Side-chain replacements in a nanobody against an SCP2 domain-containing protein

The starting design is a 114-residue nanobody (VHH) that sits against an SCP2 domain-containing protein from Actinomycetes, using all three CDR loops and part of its framework. Every structure and binding effect described here is computed, not measured. Numbering is sequential along each chain and follows no antibody scheme.

Target sequence: MTERFEAGSEQWMSALREVVEETLKGVDVTGVQVAFYEEYLNPPAHLLAHGETTLTWHVEIGEKAVAIGPGRVADPTFWIEADYEGVLRLVRALSTDPALPEIVRDLETKGRLRSFGDRSKLPPRIAAALVTMHDEIAKRTK

Starting design: QVQLVESGGGLVQAGGSLRLSCAASGSTSSINYMGWYRQAPGKQRELVAAINSGGSIYYADSVKGRFTLSRDNAKNTVYLQMNSLKPEDTAVYYCNVNGNYAYWGQGTQVTVSS

Backbone model:
Amino acid sequence: MTERFEAGSEQWMSALREVVEETLKGVDVTGVQVAFYEEYLNPPAHLLAHGETTLTWHVEIGEKAVAIGPGRVADPTFWIEADYEGVLRLVRALSTDPALPEIVRDLETKGRLRSFGDRSKLPPRIAAALVTMHDEIAKRTK
Amino acid sequence: QVQLVESGGGLVQAGGSLRLSCAASGSTSSINYMGWYRQAPGKQRELVAAINSGGSIYYADSVKGRFTLSRDNAKNTVYLQMNSLKPEDTAVYYCNVNGNYAYWGQGTQVTVSS
Repeated sequence: MTERFEAGSEQWMSALREVVEETLKGVDVTGVQVAFYEEYLNPPAHLLAHGETTLTWHVEIGEKAVAIGPGRVADPTFWIEADYEGVLRLVRALSTDPALPEIVRDLETKGRLRSFGDRSKLPPRIAAALVTMHDEIAKRTK
Repeated sequence: QVQLVESGGGLVQAGGSLRLSCAASGSTSSINYMGWYRQAPGKQRELVAAINSGGSIYYADSVKGRFTLSRDNAKNTVYLQMNSLKPEDTAVYYCNVNGNYAYWGQGTQVTVSS
């Protein structure tokens, strides 16, 4: 059984770091330069760091290092902006959930989820790793 | 929305061949990645082969040299030619396409008997 954490909590962020590191262990990152962030609007106040108005985290994947941390990253490959309550429906769902396409469509048409950047440059092995990361963190999200 | 139509699974003797296809339709202009995963009983779903918009192709080591992925851009269709099939290739095979988000097919059973 995998313990589950509130999305955006310190414990959840620690779980995310573990997921990213574990997933990339077996992945060839030679020549890779990928960065992305997710910014959640209107999160519960207890999830906000002092002085912050959004819950934002980023991942950087490069040949020499992987970094996960708070805030945006400069020059991202892609990023999303989403309402916190709305995005929980995605964060909790496995990528294989048959409801997921409808959840995305609903959030996008209502302006609660917006996607930016260009994923077409991602090596397929990195794109696959991102799907694995999504599914693994979903298993650890309340 | 993207709709996926998979075909080509089935039962085959070891050493045989199968060809899987996956056609994407709908809002396909944002598709960046098309490929195939598989999941055997008791195992995690694993990436088998995939191609990105730029034409870069990945194959898992376990299938390299036996499986060939190809794409027909005009039809937004990807094909997986599976030759020299082994019992270890037995699994449900899932088409996967990515744009901003992943879309998955329903899966097609491939069974390779000795």

CDR1 and CDR2 lie along target residues Arg119 to Ala127, where a loop runs into a helix. CDR3 reaches target Pro101, Val104, Leu113 and Arg119. In the framework, Gln1 meets target Pro101 and Arg105, Leu47 meets target Ala128, and Arg45 and Trp104 rest on the target loop containing Ser95 and Thr96.

The first variant carries p.Tyr101Leu in CDR3, where the tyrosine contacts target Val104 and Leu113. It ranks far worse than the starting design. No reliable pose emerges, but a plausible reason is that leucine cannot cover this hydrophobic patch as a broad aromatic ring does.

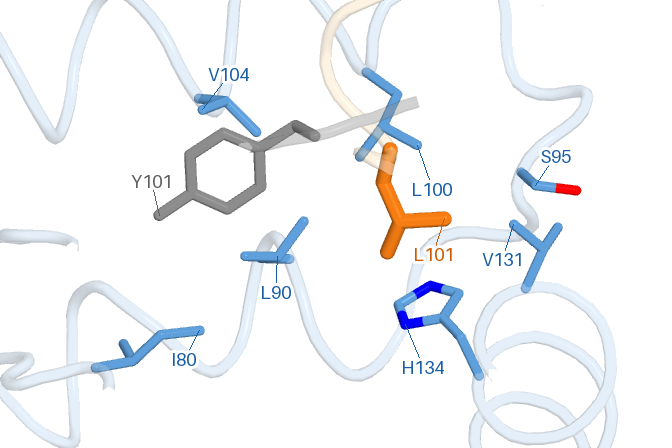
Binder p.Tyr101Leu near target Leu90, Leu100 and Val104, with the old side chain gray, the new one orange and target residues blue. Only one of the repeated predictions is pictured each time, with dashes for its possible hydrogen bonds; the description keeps to bonds found in a majority of the models.

The next variant combines p.Asn32Trp, p.Asn52Leu and p.Asn100Thr, one in each CDR. Binder Asn32 rests against target Arg119 and Ser120, Asn52 hydrogen-bonds to the backbone of target Leu122, and the Asn100 backbone bonds to target Arg119. Predicted binding is greatly reduced, and the pose is uncertain. Leucine cannot make the side-chain hydrogen bond of Asn52, though any of the replacements could be responsible.

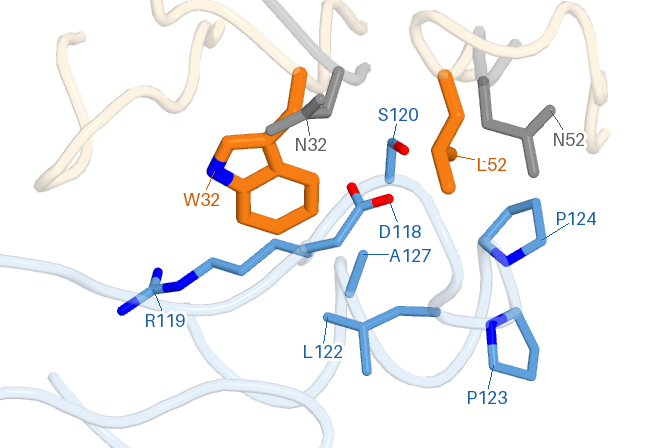
Binder p.Asn32Trp and p.Asn52Leu beside target Arg119, Ser120 and Leu122.

In CDR1, p.Tyr33Arg replaces a ring lying on target Pro124 and Ala127. Predicted affinity is much lower. The binder cannot be placed with confidence; a positive charge may be unwelcome on this nonpolar surface near target Arg125.

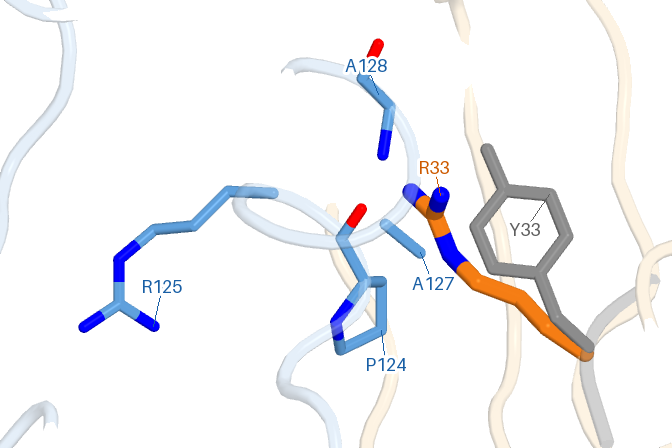
Binder p.Tyr33Arg, overlaid on the earlier pose, with target Pro124, Arg125 and Ala127.

Together, p.Tyr33Phe, p.Asn52His and p.Tyr101Lys alter the residues that meet target Pro124 and Ala127, the Leu122 backbone, and Val104 and Leu113, respectively. This variant ranks far worse and has no dependable pose. Placing lysine on a hydrophobic patch is one possible cause, but its effect is not isolated.

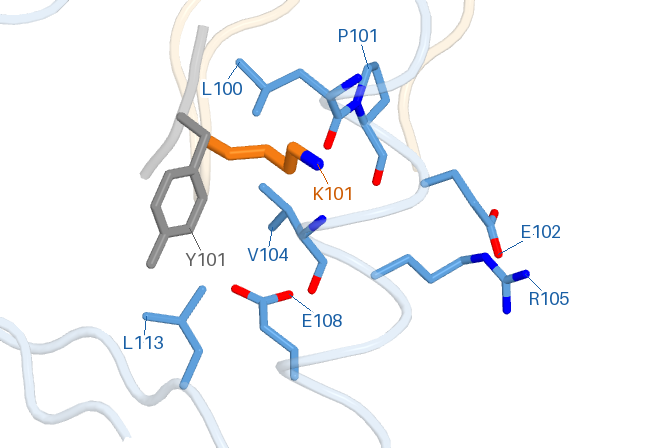
Binder p.Tyr101Lys, overlaid on the earlier pose, with target Val104, Glu108 and Leu113.

In CDR3, p.Asn100Tyr changes the residue whose backbone bonds to target Arg119. It is predicted to weaken binding sharply. The pose is unresolved, although a bulky ring could plausibly displace the loop.

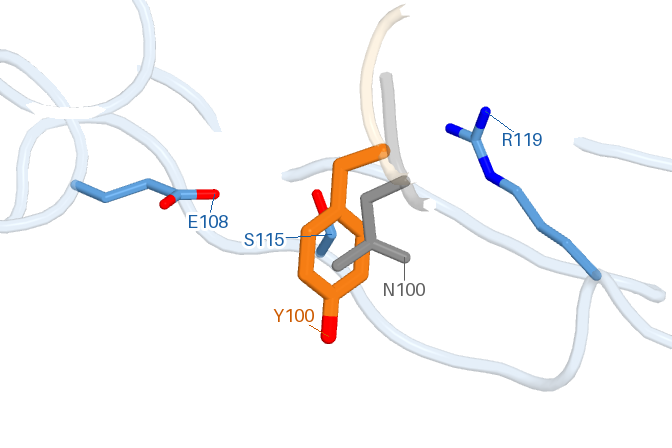
Binder p.Asn100Tyr with target Glu108, Ser115 and Arg119.

The CDR2 replacement p.Ser53His enlarges a residue that only grazes target Ser120. Predicted binding is essentially unchanged, so the starting design remains the running best. The histidine sits against Ser120 and binder Asn100 gains a hydrogen bond to target Ser115, but these added contacts bring no evident benefit.

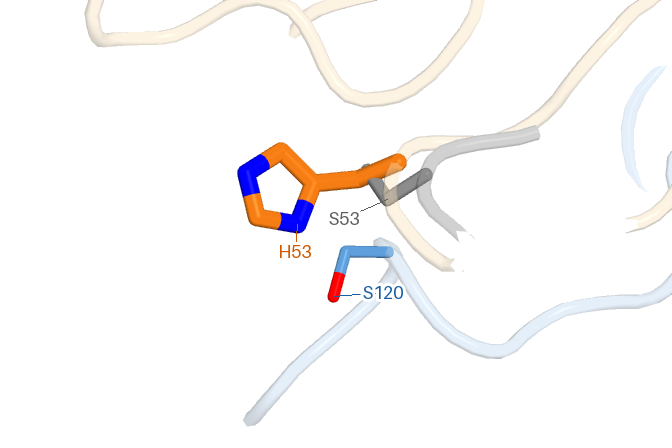
Binder p.Ser53His next to target Ser120.

With p.Asn32Ala, the CDR1 side chain resting on target Arg119 and Ser120 becomes a methyl group. Predicted affinity is lower. The placement is unreliable, but alanine is probably too short to maintain those contacts.

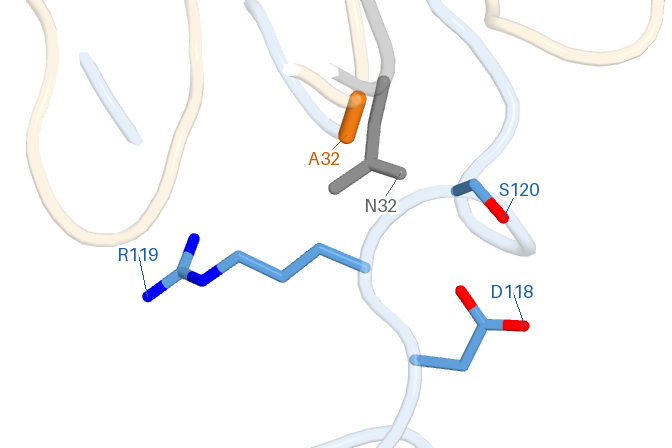
Binder p.Asn32Ala with target Asp118, Arg119 and Ser120.

At the same position, facing the same target pair, p.Asn32Tyr introduces an aromatic ring. This variant ranks better and becomes the running best. The tyrosine keeps both contacts and adds a hydrogen bond to target Arg119, suggesting that a ring with a polar tip suits the long arginine side chain.

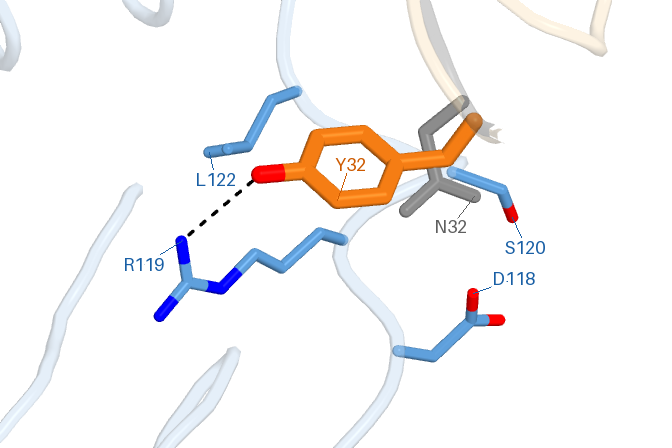
Binder p.Asn32Tyr with target Arg119, Ser120 and Leu122.

With Tyr32 carried forward, p.Thr28Val changes a CDR1 residue that has no consistent contact with the target. The variant ranks about the same and is not kept. Valine also stays off the target; elsewhere, binder Gln1 gains a hydrogen bond to the backbone of target Pro101, while binder Asn100 loses one to that of target Val131.

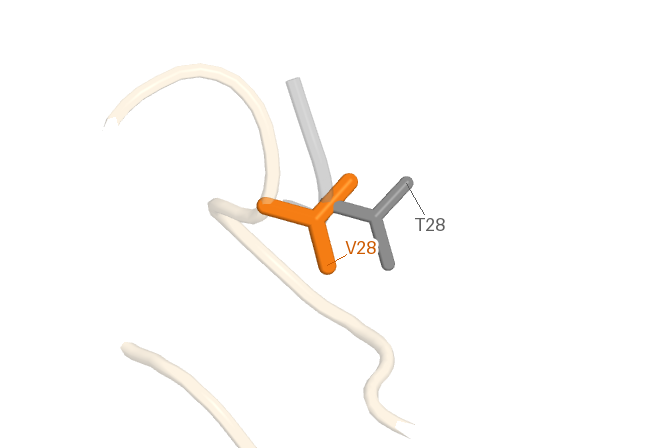
Binder p.Thr28Val, with no target residue near enough to draw.

The replacement p.Tyr101Asp alters the CDR3 ring that now lies on target Leu90 and Val104. Predicted binding is greatly reduced. No pose can be trusted, but a short, charged side chain is likely a poor match for these hydrophobic residues.

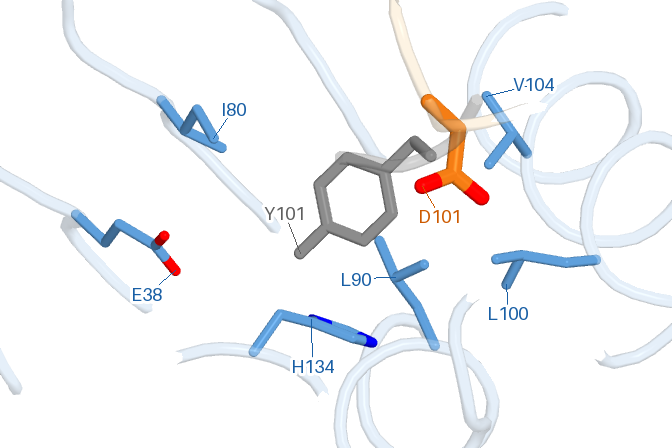
Binder p.Tyr101Asp among target Leu90, Leu100 and Val104.

Another variant combines p.Tyr32Leu, p.Tyr33Gly and p.Tyr58His. Binder Tyr32 engages target Arg119 and Ser120, Tyr33 covers target Pro124 and Ala127, and Tyr58 in CDR2 meets target Pro124 and Arg125. Predicted binding is improved, and all three replacements enter the running best. His58 retains its predecessor's contacts, Leu32 makes no lasting contact, and Gly33 only brushes target Ser120. Binder Ser53 gains hydrogen bonds to the target Ser120 backbone and binder Tyr37 reaches target Ala128, while CDR3 loses contacts with target Val104, Leu130 and Val131. Removing bulk may let CDR2 approach more closely, but no single replacement can be credited.

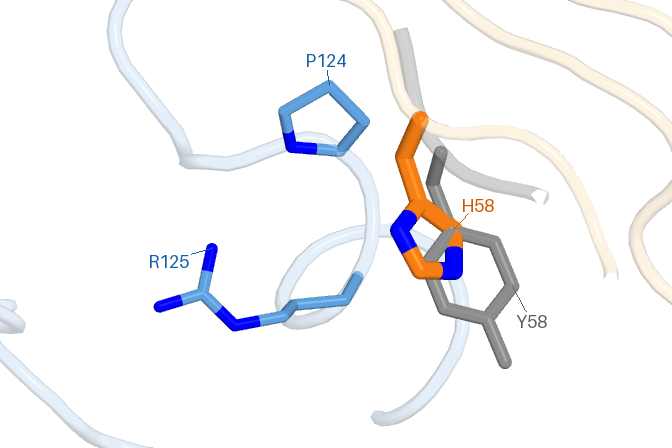
Binder p.Tyr58His against target Pro124 and Arg125.

In this background, p.Leu32Tyr puts tyrosine in place of the leucine, which does not steadily touch the target. It is predicted to strengthen binding greatly and gives a new running best. The pose shifts, with Tyr32 lying on target Arg119 and Leu122. Binder Asn100 now hydrogen-bonds to target Glu108, and binder Tyr101 regains target Val104. Binder Tyr37 and Arg45 leave target Ala128 and Thr96, and the Ser53 side chain loses its hydrogen bond. The ring probably anchors CDR1 in an orientation that also suits CDR3.

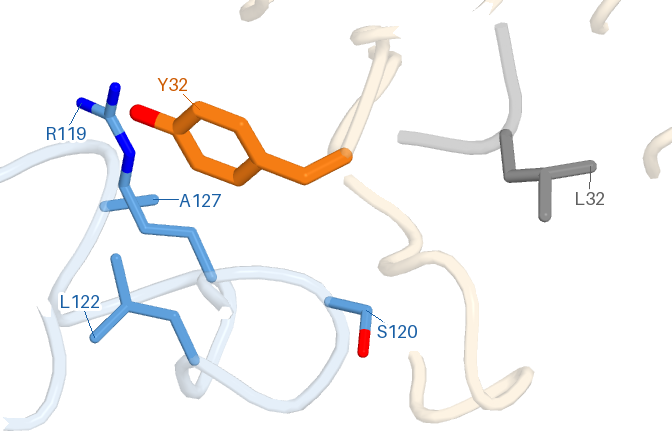
Binder p.Leu32Tyr, with the earlier binder overlaid on the new pose, beside target Arg119, Ser120 and Leu122.

Next come p.Tyr32Val, p.Asn52His and p.Gly99Pro together. Binder Tyr32 lies on target Arg119 and Leu122, Asn52 bonds to the target Leu122 backbone and touches Pro124, and Gly99 in CDR3 grazes target Arg119. The variant ranks far worse. Its pose is uncertain, and loss of the ring, disruption of the hydrogen bond or a stiffer CDR3 could each contribute.

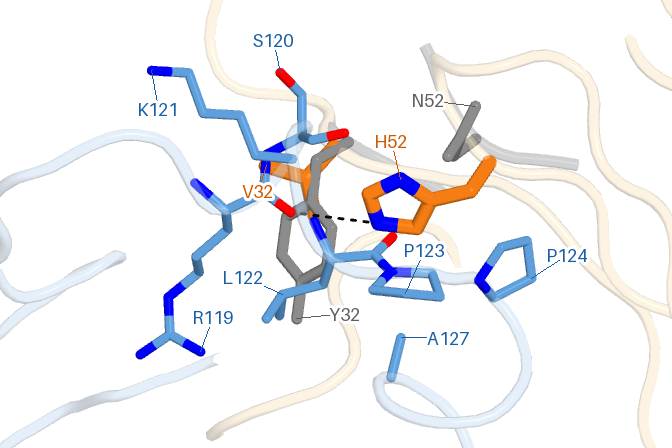
Binder p.Asn52His and p.Tyr32Val near target Arg119, Leu122 and Pro124.

The combination of p.Asn52Ala, p.Asn98His and p.Asn100Lys replaces three asparagines. Binder Asn52 engages target Leu122 and Pro124, Asn98 in CDR3 skims target Ala127 and Val131, and Asn100 bonds to target Glu108. Predicted affinity is much lower, with no reliable pose. Lysine might pair with Glu108, but alanine cannot supply the Asn52 hydrogen bond; the individual effects are unknown.

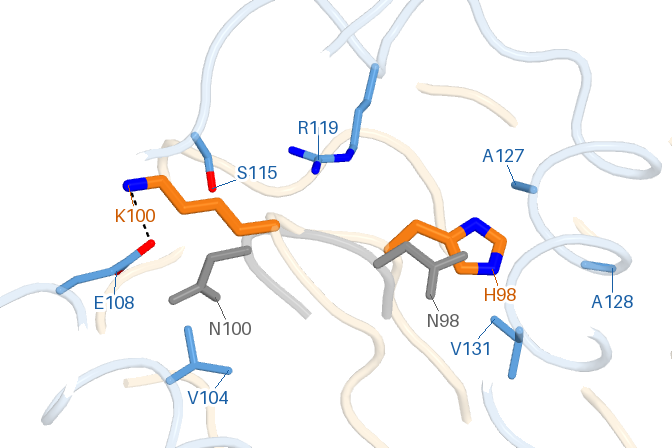
Binder p.Asn100Lys and p.Asn98His with target Glu108, Ala127 and Val131.

In CDR2, p.Ser56Ala removes a hydroxyl from a residue in marginal contact with target Pro124. Predicted binding is about the same, and the running best stands. Alanine makes the same light contact, so the hydroxyl appears dispensable.

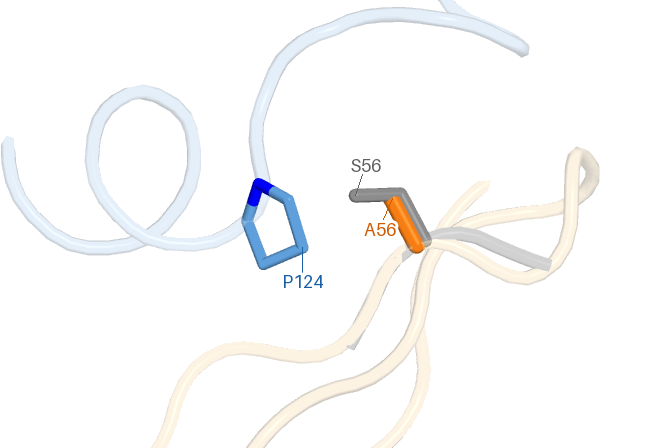
Binder p.Ser56Ala beside target Pro124.

With p.Tyr32Lys, the ring on target Arg119 and Leu122 becomes a flexible, charged chain. The variant ranks far worse. The pose shifts and the lysine rests on target Ser120 instead. Binder Tyr37 and Arg45 regain their contacts, but binder Ala102 and Trp104 lose theirs with target Val131 and Thr96. Lysine lacks the flat face of tyrosine and may be repelled by Arg119.

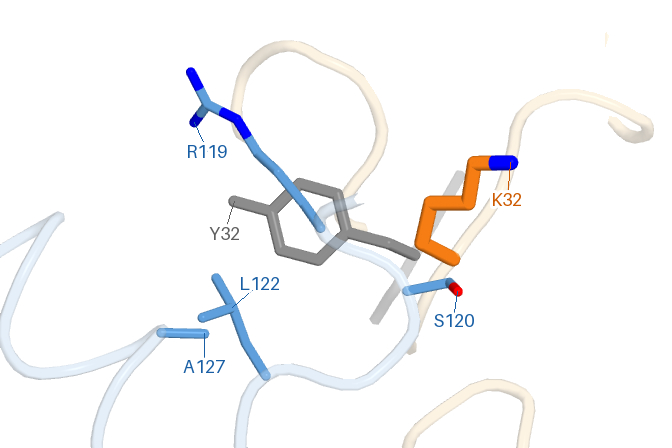
Binder p.Tyr32Lys with target Arg119, Ser120 and Leu122.

The best design overall carries p.Asn32Tyr, p.Tyr33Gly and p.Tyr58His. It ranks far better than the starting design, and its interface is predicted with confidence.

Final design: QVQLVESGGGLVQAGGSLRLSCAASGSTSSIYGMGWYRQAPGKQRELVAAINSGGSIHYADSVKGRFTLSRDNAKNTVYLQMNSLKPEDTAVYYCNVNGNYAYWGQGTQVTVSS

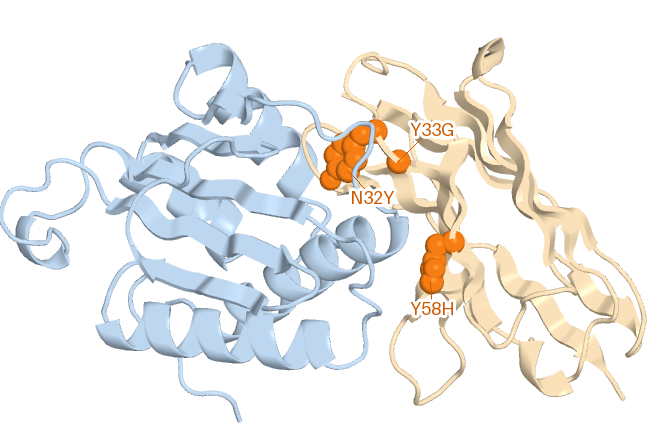
The final complex, with the target pale blue, the binder pale orange and side chains that differ from the start as orange spheres.

Against this target, the predictions favor tyrosine at binder position 32, on target Arg119 and Leu122, and at position 101, on the hydrophobic patch of target Leu100, Pro101 and Val104. The favored interface also uses compact polar residues: binder Asn52 and Ser53 bond to the backbone of the target loop, and binder Asn100 to target Glu108, although Asn52 is never varied alone. Binder Gly33 and His58 belong to the preferred combination without separate evidence for either, and framework Gln1, Leu47 and Trp104 extend the contact. The replacements tried at positions 28, 53 and 56 make little difference. The predictions disfavor alanine, leucine or lysine at 32, arginine at 33, tyrosine at 100, and trading the ring at 101 for a smaller or charged side chain.